Changing an antibody Fv against salivary cystatin-L2

The target is salivary cystatin-L2 from Ixodes scapularis: ELALRGGYRERSNQDDPEYLELAHYATSTWSAQQPGKTHFDTVVEVLKVETQTVAGTNYRLTLKVAESTCELTSTYNKDTCQANANAAQRTCTTVIYRNLQGEKSISSFECAAA

The starting Fv, with its heavy (HC) and light (LC) chains each numbered sequentially, is: VH: QVQLVQSGAEVKKPGSSVKVSCKASGGLSILKIISWVRQAPGQGLEWMGSIDPFDGETNYAQKFQGRVTITADESTSTAYMELSSLRSEDTAVYYCARGDATAPLHWGQGTLVTVSS VL: DIQMTQSPSSVSASVGDRVTITCRASQGISKFLNWYQQKPGKAPKLLIYAASTLLSGVPSRFSGSGSGTDFTLTISSLQPEDFATYYCQQGYNGLTFGQGTKVEIK

This is the structural model for those sequences.
């Protein structure tokens, strides 16, 4: 486990492309690993971004997510894998660790009931 | 690939100031910290300070507090380090480096600043 | 500021030798300790971060260990390209470098 240097700090520009990339990474990857899924989930909106310094960075993202049009048998693409028109939206919190070299992993992904 | 390109060598008189620039290819990412580290001839590495370009938050080494100012200009993807009240012992190569708050990772080529009368 | 003390200041070694460099922090820094290699006229190169994690592309003969205040960089079998100066650096509070260890040809 990584040593903590400080607490989480909220970031003001939730629409920054780098945060959106992390959001899509976590959402698509985590949904593909869930039992019974046939389609990737996608990001509808980034609601909050928080960061915490470790050796690397922990990103705690609060997201609106929904099931996408892309089947798990295909390759996820954030630009083409749109939310299904009638998909229920959920609010989720994910923690993503990014090491110094930019390699990512998902520490947690939890959603509230729809 | 990230590239950090620094301004050219400078010769300064004691008592003056120097401002070294560091331009980052691909922008001053809000996920990265810019640090300034100097190295006097034949000597080791000395951290001067760091900036988070997103909010402009700085952290300075105690030795340089009051003499160093680190800034970032997002529109030009450039970070700056200004050192005032120069003395001969400030003669050094000045590096900028990009990484996280704990570790500089990608380094610029260095800028030689010579302080002499 | 946190003081970082490296030893030795220099080591004279032959190709194939095992080289060990130590670094001591003036207070606990957990695992926020990095190791750099610097060759003359070049910027430093990060080898190891978080005490023991090798950057991609760094040869496996380099290893790091330690936590708290005492840290070690080991080169298991010195190669010709490893003759350089090595620095430790803490990232726990601000950044502080050790004074460096020059590894030179015996």
């Amino acid at each position: 486990e990584l040593a903590l240097r400080g607490g989480y700090r909220e970031r003001s520009n939730q629409d920054d492309p780098e945060y959106l990339e992390l959001a899509h990474y976590a959402t698509s990857t985590w949904s593909a690993q869930q039992p019974g899924k046939t389609h990737f989930d996608t990001v509808v909106e980034v609601l909050k971004v928080e960061t915490q310094t470790v050796a690397g960075t922990n990103y705690r993202l609060t997201l609106k997510v929904a099931e996408s049009t892309c089947e798990l048998t295909s390759t996820y693409n954030k630009d083409t894998c749109q939310a299904n028109a009638n998909a229920a939206q959920r609010t989720c919190t994910t923690v993503i660790y990014r090491n110094l070299q930019g390699e990512k992993s998902i520490s947690s992904f939890e959603c509230a009931a729809a | 690939q990230v590239q950090l390109v620094q301004s050219g060598a400078e010769v300064k008189k004691p008592g003056s100031s120097v401002k070294v620039s560091c331009k980052a290819s691909g922008g001053l990412s809000i996920l990265k910290i810019i640090s300034w580290v100097r190295q006097a001839p034949g000597q080791g590495l000395e951290w001067m300070g760091s900036i988070d370009p997103f909010d402009g938050e700085t952290n300075y080494a105690q030795k340089f507090q009051g003499r160093v100012t680190i800034t970032a200009d997002e529109s030009t993807s450039t970070a700056y380090m200004e050192l005032s009240s120069l003395r001969s012992e400030d003669t050094a190569v000045y590096y900028c480096a990009r990484g996280d708050a704990t570790a500089p990772l990608h380094w610029g080529q260095g800028t030689l600043v010579t302080v002499s009368s | 500021d946190i003081q970082m003390t490296q030893s030795p200041s220099s080591v004279s070694a032959s190709v194939g030798d095992r080289v060990t460099i130590t670094c001591r922090a003036s207070q606990g820094i957990s695992k926020f300790l990095n190791w750099y290699q610097q060759k003359p006229g070049k910027a430093p190169k990060l080898l190891i971060y978080a005490a023991s994690t090798l950057l991609s592309g760094v040869p496996s003969r380099f290893s790091g260990s330690g936590s708290g205040t005492d840290f070690t960089l080991t080169i298991s079998s010195l190669q010709p390209e490893d003759f350089a100066t090595y620095y430790c650096q803490q990232g726990y509070n601000g950044l502080t470098f050790g004074q460096g260890t020059k590894v030179e040809i015996k």

All structures and binding outcomes here are computed predictions, not measurements.

The first trial combines HC F54D, HC L105V and LC S30D, and is predicted to be tolerated, with no gain to carry forward. HC 54 trades aromatic packing against target R11, S12 and N13 for a salt bridge to R11. The shorter HC V105 only grazes target L100, and LC D30 finds no lasting partner. Gains and losses may cancel.

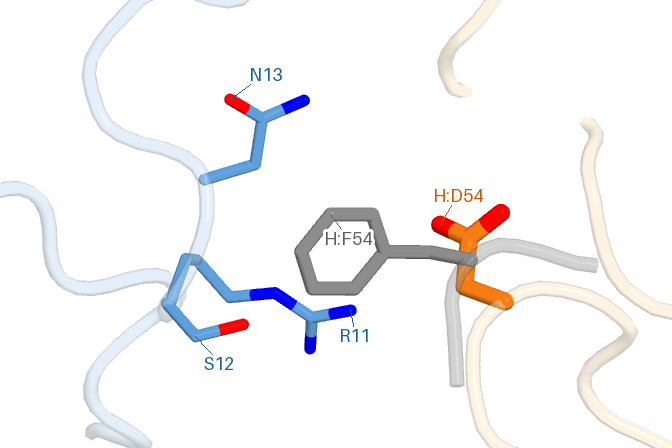
HC F54D beside target R11, S12 and N13, with the old side chain gray, the new one orange and target residues blue. These views use one predicted model apiece and draw its polar contacts as dashes; a bond that most other predictions lack is treated as absent in the text.

LC F32Y with LC N93S also comes out as tolerated in the prediction, and the starting design stays. The LC 32 ring keeps target R5 and V54 but leaves A3 and L4 for A55. Neither residue at LC 93 engages the target steadily.

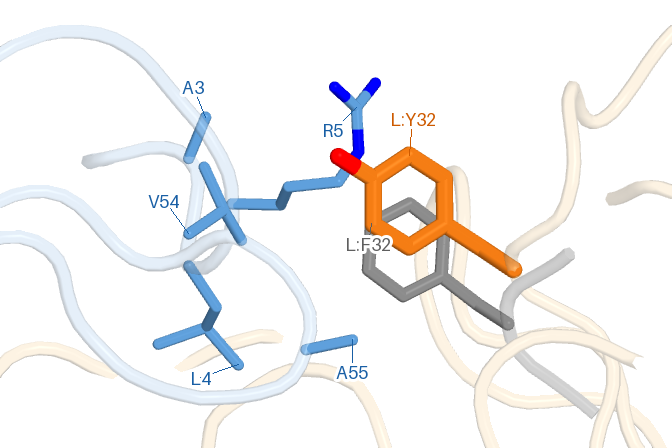
LC F32Y with target A3, L4, R5, V54 and A55.

HC E57G is predicted to be damaging and is dropped. Glycine removes the carboxylate that pairs with target R9, and the Fv can no longer be placed reliably. The lost salt bridge is a likely cause, though added loop flexibility could contribute.

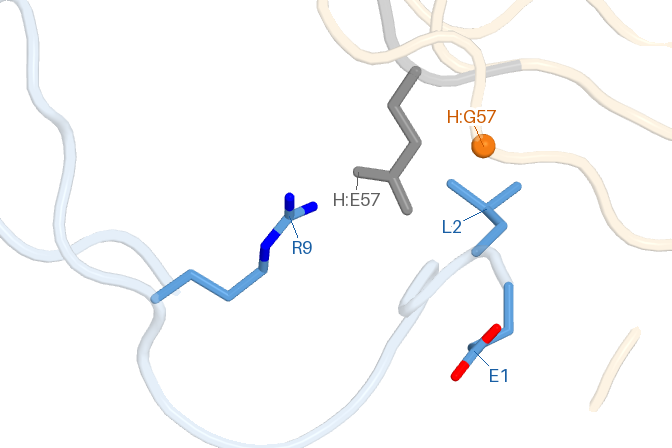
HC E57G near target E1, L2 and R9.

Pairing HC S29D with LC A50F is predicted to be damaging too, so neither is kept. HC S29 originally hydrogen-bonds to target E18, which an aspartate might repel, while LC A50 brushes target A55, where a ring might not fit. The variant's binding mode is uncertain, and neither change can be singled out.

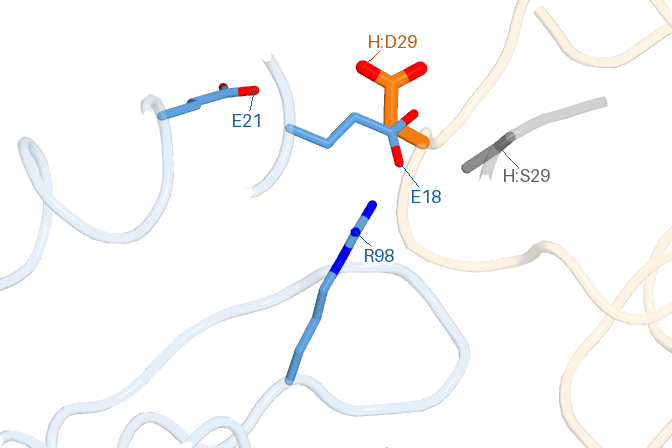
HC S29D laid onto the earlier design's pose, near target E18, E21 and R98.

For HC G99S, the predicted effect is damaging, and glycine stays. It has only a glancing contact with target L100, and the variant has no dependable pose, so contacts explain little. Perhaps the base of CDR-H3 needs glycine's small size or backbone freedom.

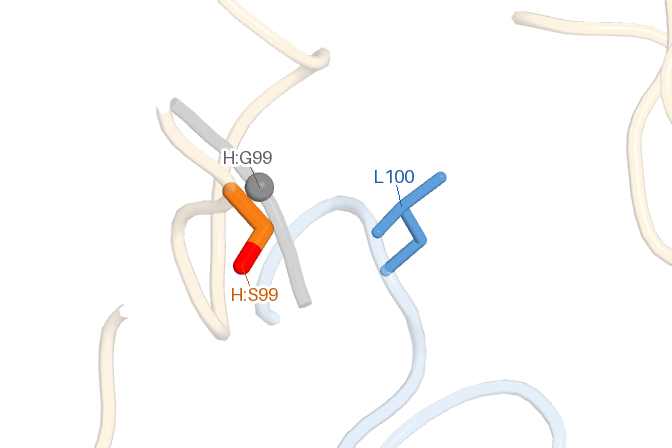
HC G99S laid onto the earlier design's pose, beside target L100.

Together, HC K32E, LC S30D and LC F32Y are predicted to be strongly advantageous, giving a new best design so far. HC K32 holds a positive charge near target R98, and glutamate removes that repulsion without forming a steady contact here. LC Y32 rests against target V54 and A55, while LC D30 has no stable partner. Elsewhere, the HC I30 backbone gains a hydrogen bond to target E18. Both LC changes appear in earlier neutral trials, which suggests charge relief matters, but this trial does not isolate it.

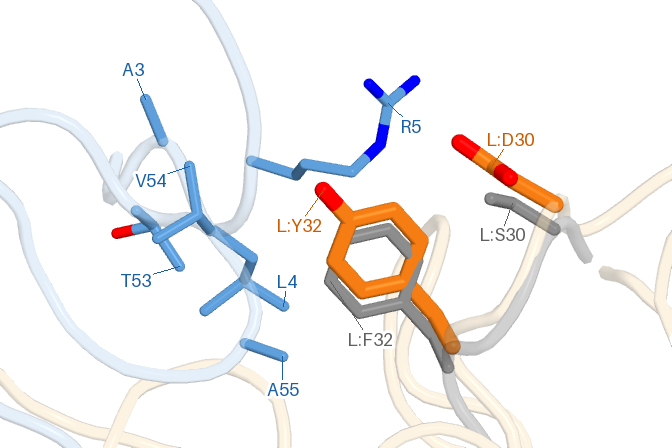
LC F32Y and LC S30D with target A3, L4, R5, V54 and A55.

On this new background, HC N59W is predicted to be damaging and is discarded. Asparagine lies against target L2, and tryptophan reaches L4 as well. However, HC I33 loses target L2, and HC E57 loses a hydrogen bond to the target E1 backbone. The bulky ring may displace the target's N-terminus.

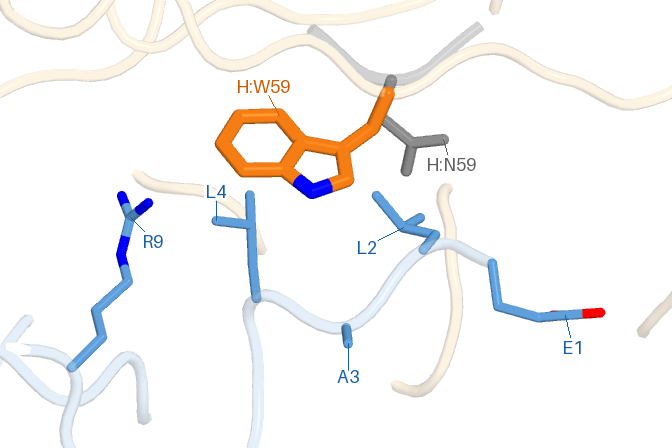
HC N59W near target E1, L2, A3, L4 and R9.

HC A103F plus HC L105I is rejected as severely damaging in the prediction. Both original residues sit against target L100, and the variant has no trustworthy placement. Crowding by phenylalanine is plausible, though the isoleucine could share the blame.

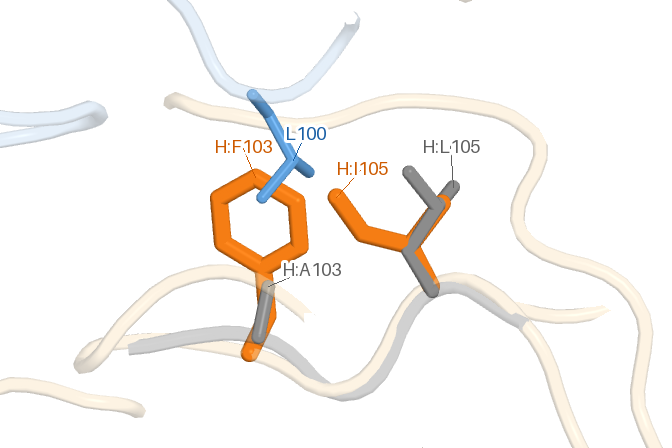
HC A103F and HC L105I laid onto the earlier design's pose, around target L100.

HC A101E with HC L105V is predicted to be advantageous, and both join the best design so far. Where alanine hardly reaches target T53, HC E101 hydrogen-bonds to it and forms a salt bridge with target R5. HC V105 preserves the packing against target L100. The new polar contacts seem the likelier source of the gain, although the glutamate is not tested alone.

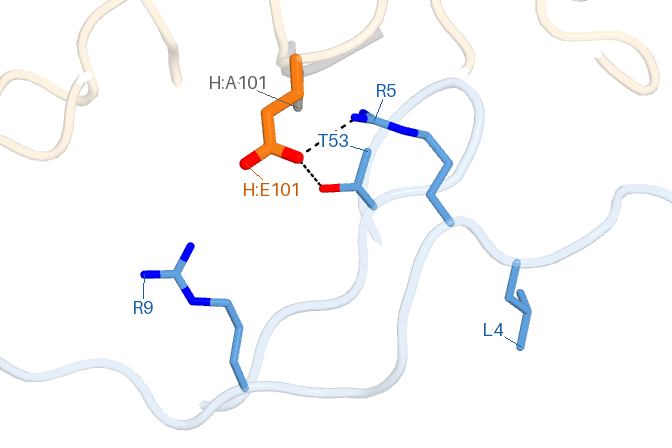
HC A101E with target L4, R5, R9 and T53.

The combination of HC I30L, LC D30T and LC S56G is predicted to be very damaging and is set aside. Leucine at HC 30 keeps target D16 and the backbone hydrogen bond to E18, but loses isoleucine's packing against E18 and Y19. LC T30 gives up target L2 and a hydrogen bond to the A3 backbone, while LC G56 retains its backbone bond to target Q101. The losses at either position 30 could be responsible.

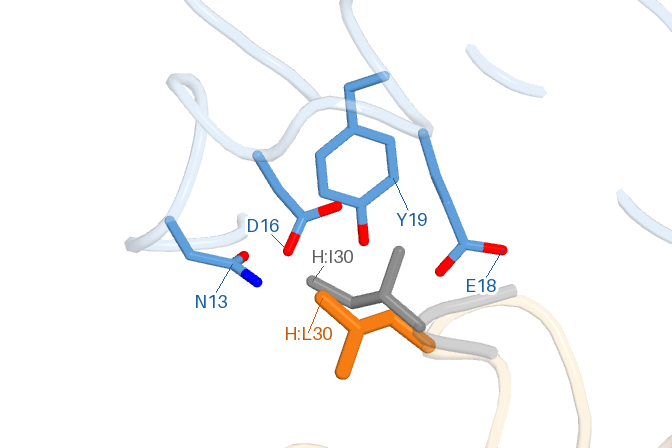
HC I30L with target N13, D16, E18 and Y19.

Next comes HC F54D alone, which is predicted to be advantageous and is carried forward. In this background the phenylalanine merely skims target D16. Aspartate nestles against target R11 and Y19, forming a salt bridge with R11 and hydrogen bonds with N13 and Y19. Unlike in the first trial, there are no accompanying changes and little ring packing to give up, which may explain the different result.

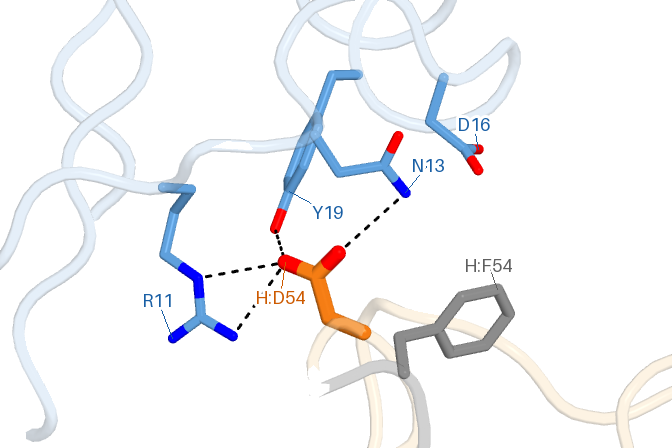
HC F54D with target R11, N13, D16 and Y19.

At the same position, HC D54Y is predicted to be strongly damaging, so aspartate stays. Tyrosine lies against target R11 and N13 and hydrogen-bonds to S12, but the salt bridge to R11 and the bonds to N13 and Y19 disappear. Neighboring HC D55 also loses its bridge to target R11. Ring packing appears to be a poor substitute for this polar network.

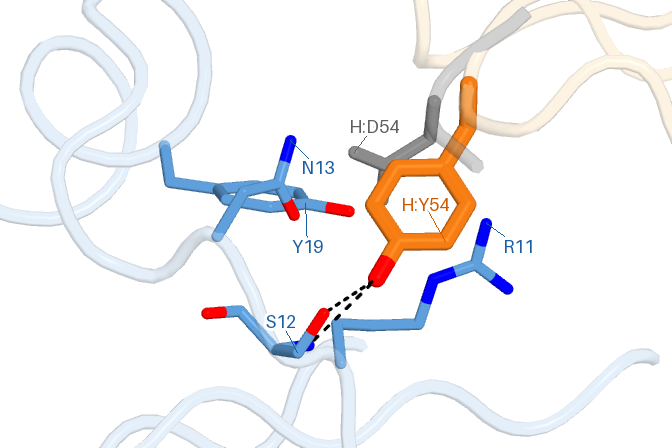
HC D54Y with target R11, S12, N13 and Y19.

For HC L31Y with LC Y32R, the predicted effect is severely damaging, and both are dropped. HC L31 is surrounded by target E18, Y19, L22, Y59 and R98, while LC Y32 contacts target A3, R5 and V54. The variant cannot be positioned with confidence. Tyrosine may overfill the leucine's pocket, or arginine may repel target R5.

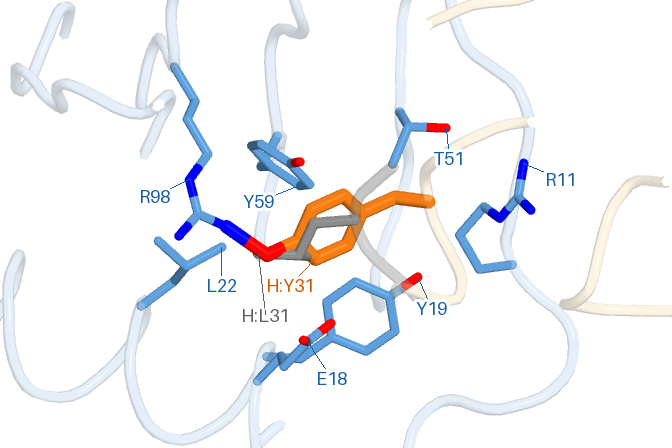
HC L31Y among target E18, Y19, L22, Y59 and R98.

Making HC I30Y, HC D54N and HC D100S together is predicted to be highly damaging, and none is kept. HC Y30 swaps packing against target E18 for N13. HC N54 still hydrogen-bonds to the target but cannot form a salt bridge with R11. HC S100 loses the bond to the target G56 backbone and most of its contact with L100. Removing two carboxylates is a plausible cause, though the three effects cannot be separated.

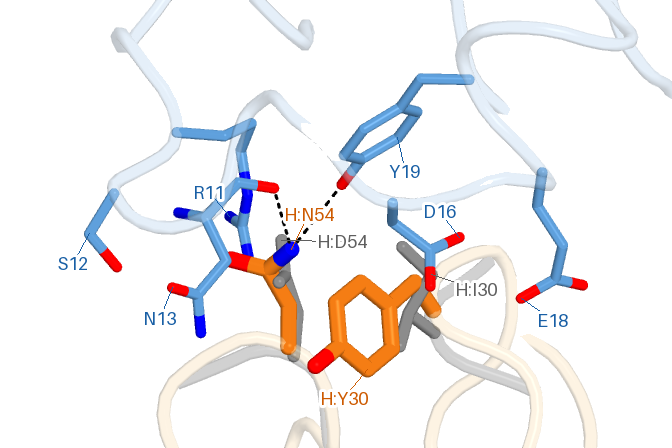
HC D54N and HC I30Y with target R11, N13, D16, E18 and Y19.

LC L55F, LC S56E and LC G91N are jointly predicted to be very damaging, leaving the best design so far unchanged. LC F55 adds target L100 to its contact with Q101, and LC N91 keeps the backbone bond to target R5. But LC E56 brings a negative charge close to target E103, and both HC E101's salt bridge and HC T102's packing with target R5 are lost. Repulsion and disruption around R5 may both contribute.

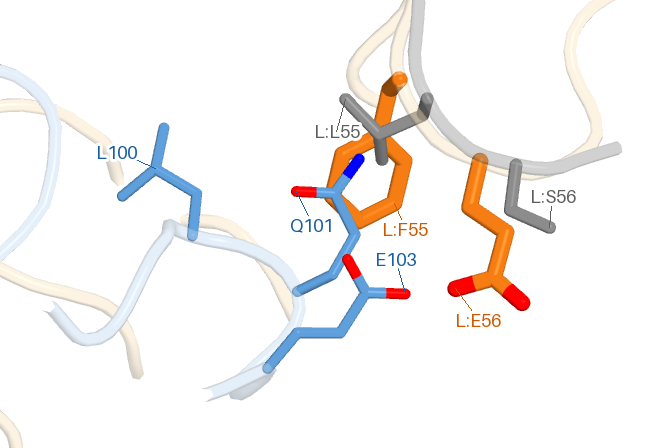
LC L55F and LC S56E near target L100, Q101 and E103.

With HC D54V, LC Y49D and LC L54I, the predicted outcome is again strongly damaging, and the set is discarded. Valine still touches target R11 but makes none of aspartate's polar bonds, and HC D55 loses its bridge to that arginine. LC D49 loses target A55 and puts a charge beside hydrophobic L100, which is probably unfavorable. LC 54 has little contact either way.

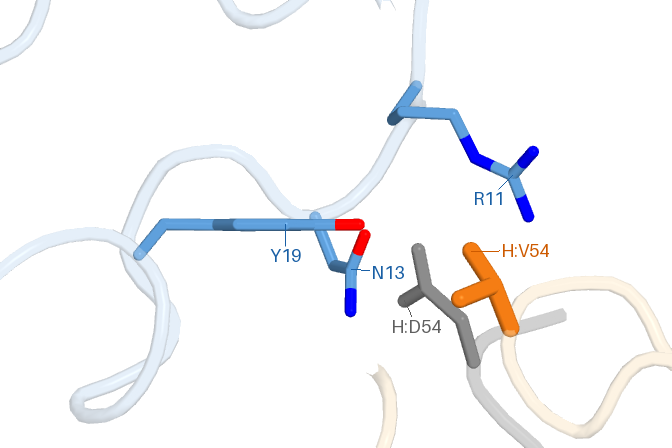
HC D54V with target R11, N13 and Y19.

HC D52E with LC Y49F is predicted to be severely damaging and is not kept. Glutamate pairs with target R9 as well as R11, and phenylalanine preserves the packing against target A55 and L100. The one evident loss is HC D54's packing against target Y19, so the contacts do not readily explain so large an effect.

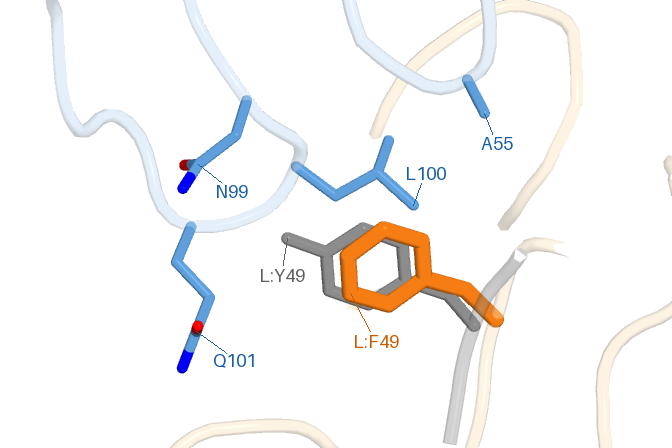
LC Y49F with target A55, N99, L100 and Q101.

The reversion LC Y32F is predicted to be tolerated, and with no gain, tyrosine stays. Phenylalanine loses the hydrogen bond to the target A3 backbone but keeps the packing against A3, R5 and V54 and adds L4. The hydroxyl therefore seems dispensable.

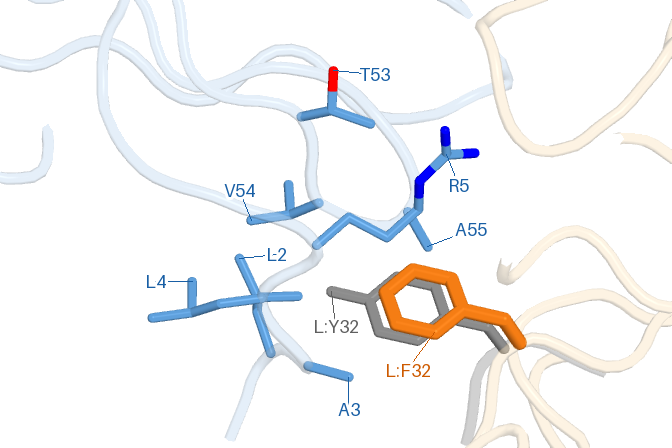
LC Y32F with target A3, L4, R5 and V54.

The best design overall carries HC K32E, F54D, A101E and L105V, plus LC S30D and F32Y. It is predicted to be far better than the start, with a confidently modelled interface in which HC E32 now forms a salt bridge with target R98. Its sequence is: VH: QVQLVQSGAEVKKPGSSVKVSCKASGGLSILEIISWVRQAPGQGLEWMGSIDPDDGETNYAQKFQGRVTITADESTSTAYMELSSLRSEDTAVYYCARGDETAPVHWGQGTLVTVSS VL: DIQMTQSPSSVSASVGDRVTITCRASQGIDKYLNWYQQKPGKAPKLLIYAASTLLSGVPSRFSGSGSGTDFTLTISSLQPEDFATYYCQQGYNGLTFGQGTKVEIK

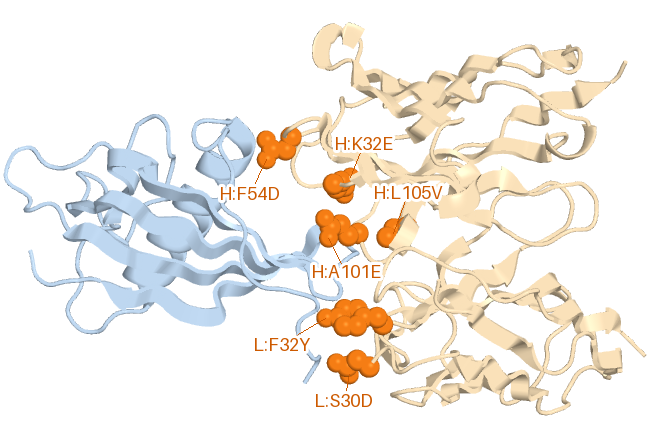
The whole final complex, with the target pale blue, the binder pale orange and side chains that differ from the start as orange spheres.

Against this target, the predictions favor acidic side chains facing its arginines: HC E101 for R5, HC D55 and E57 for R9, HC D52, D54 and D55 for R11, and HC E32 for R98. The clearest single-change evidence is at HC 54 and 57. They also favor aliphatic HC I30 and L31 around target Y19, an aromatic ring at LC 32 against target R5 and V54, and HC D100, HC V105 and LC Y49 around target L100, with glycine at HC 99.

The predictions argue against removing those carboxylates or placing tryptophan at HC 59. Less certainly, since the changes come in groups, they disfavor large rings at HC 31, HC 103 and LC 50, positive charge at HC 32 or LC 32, and acids at HC 29 or LC 56, where the target presents glutamates of its own.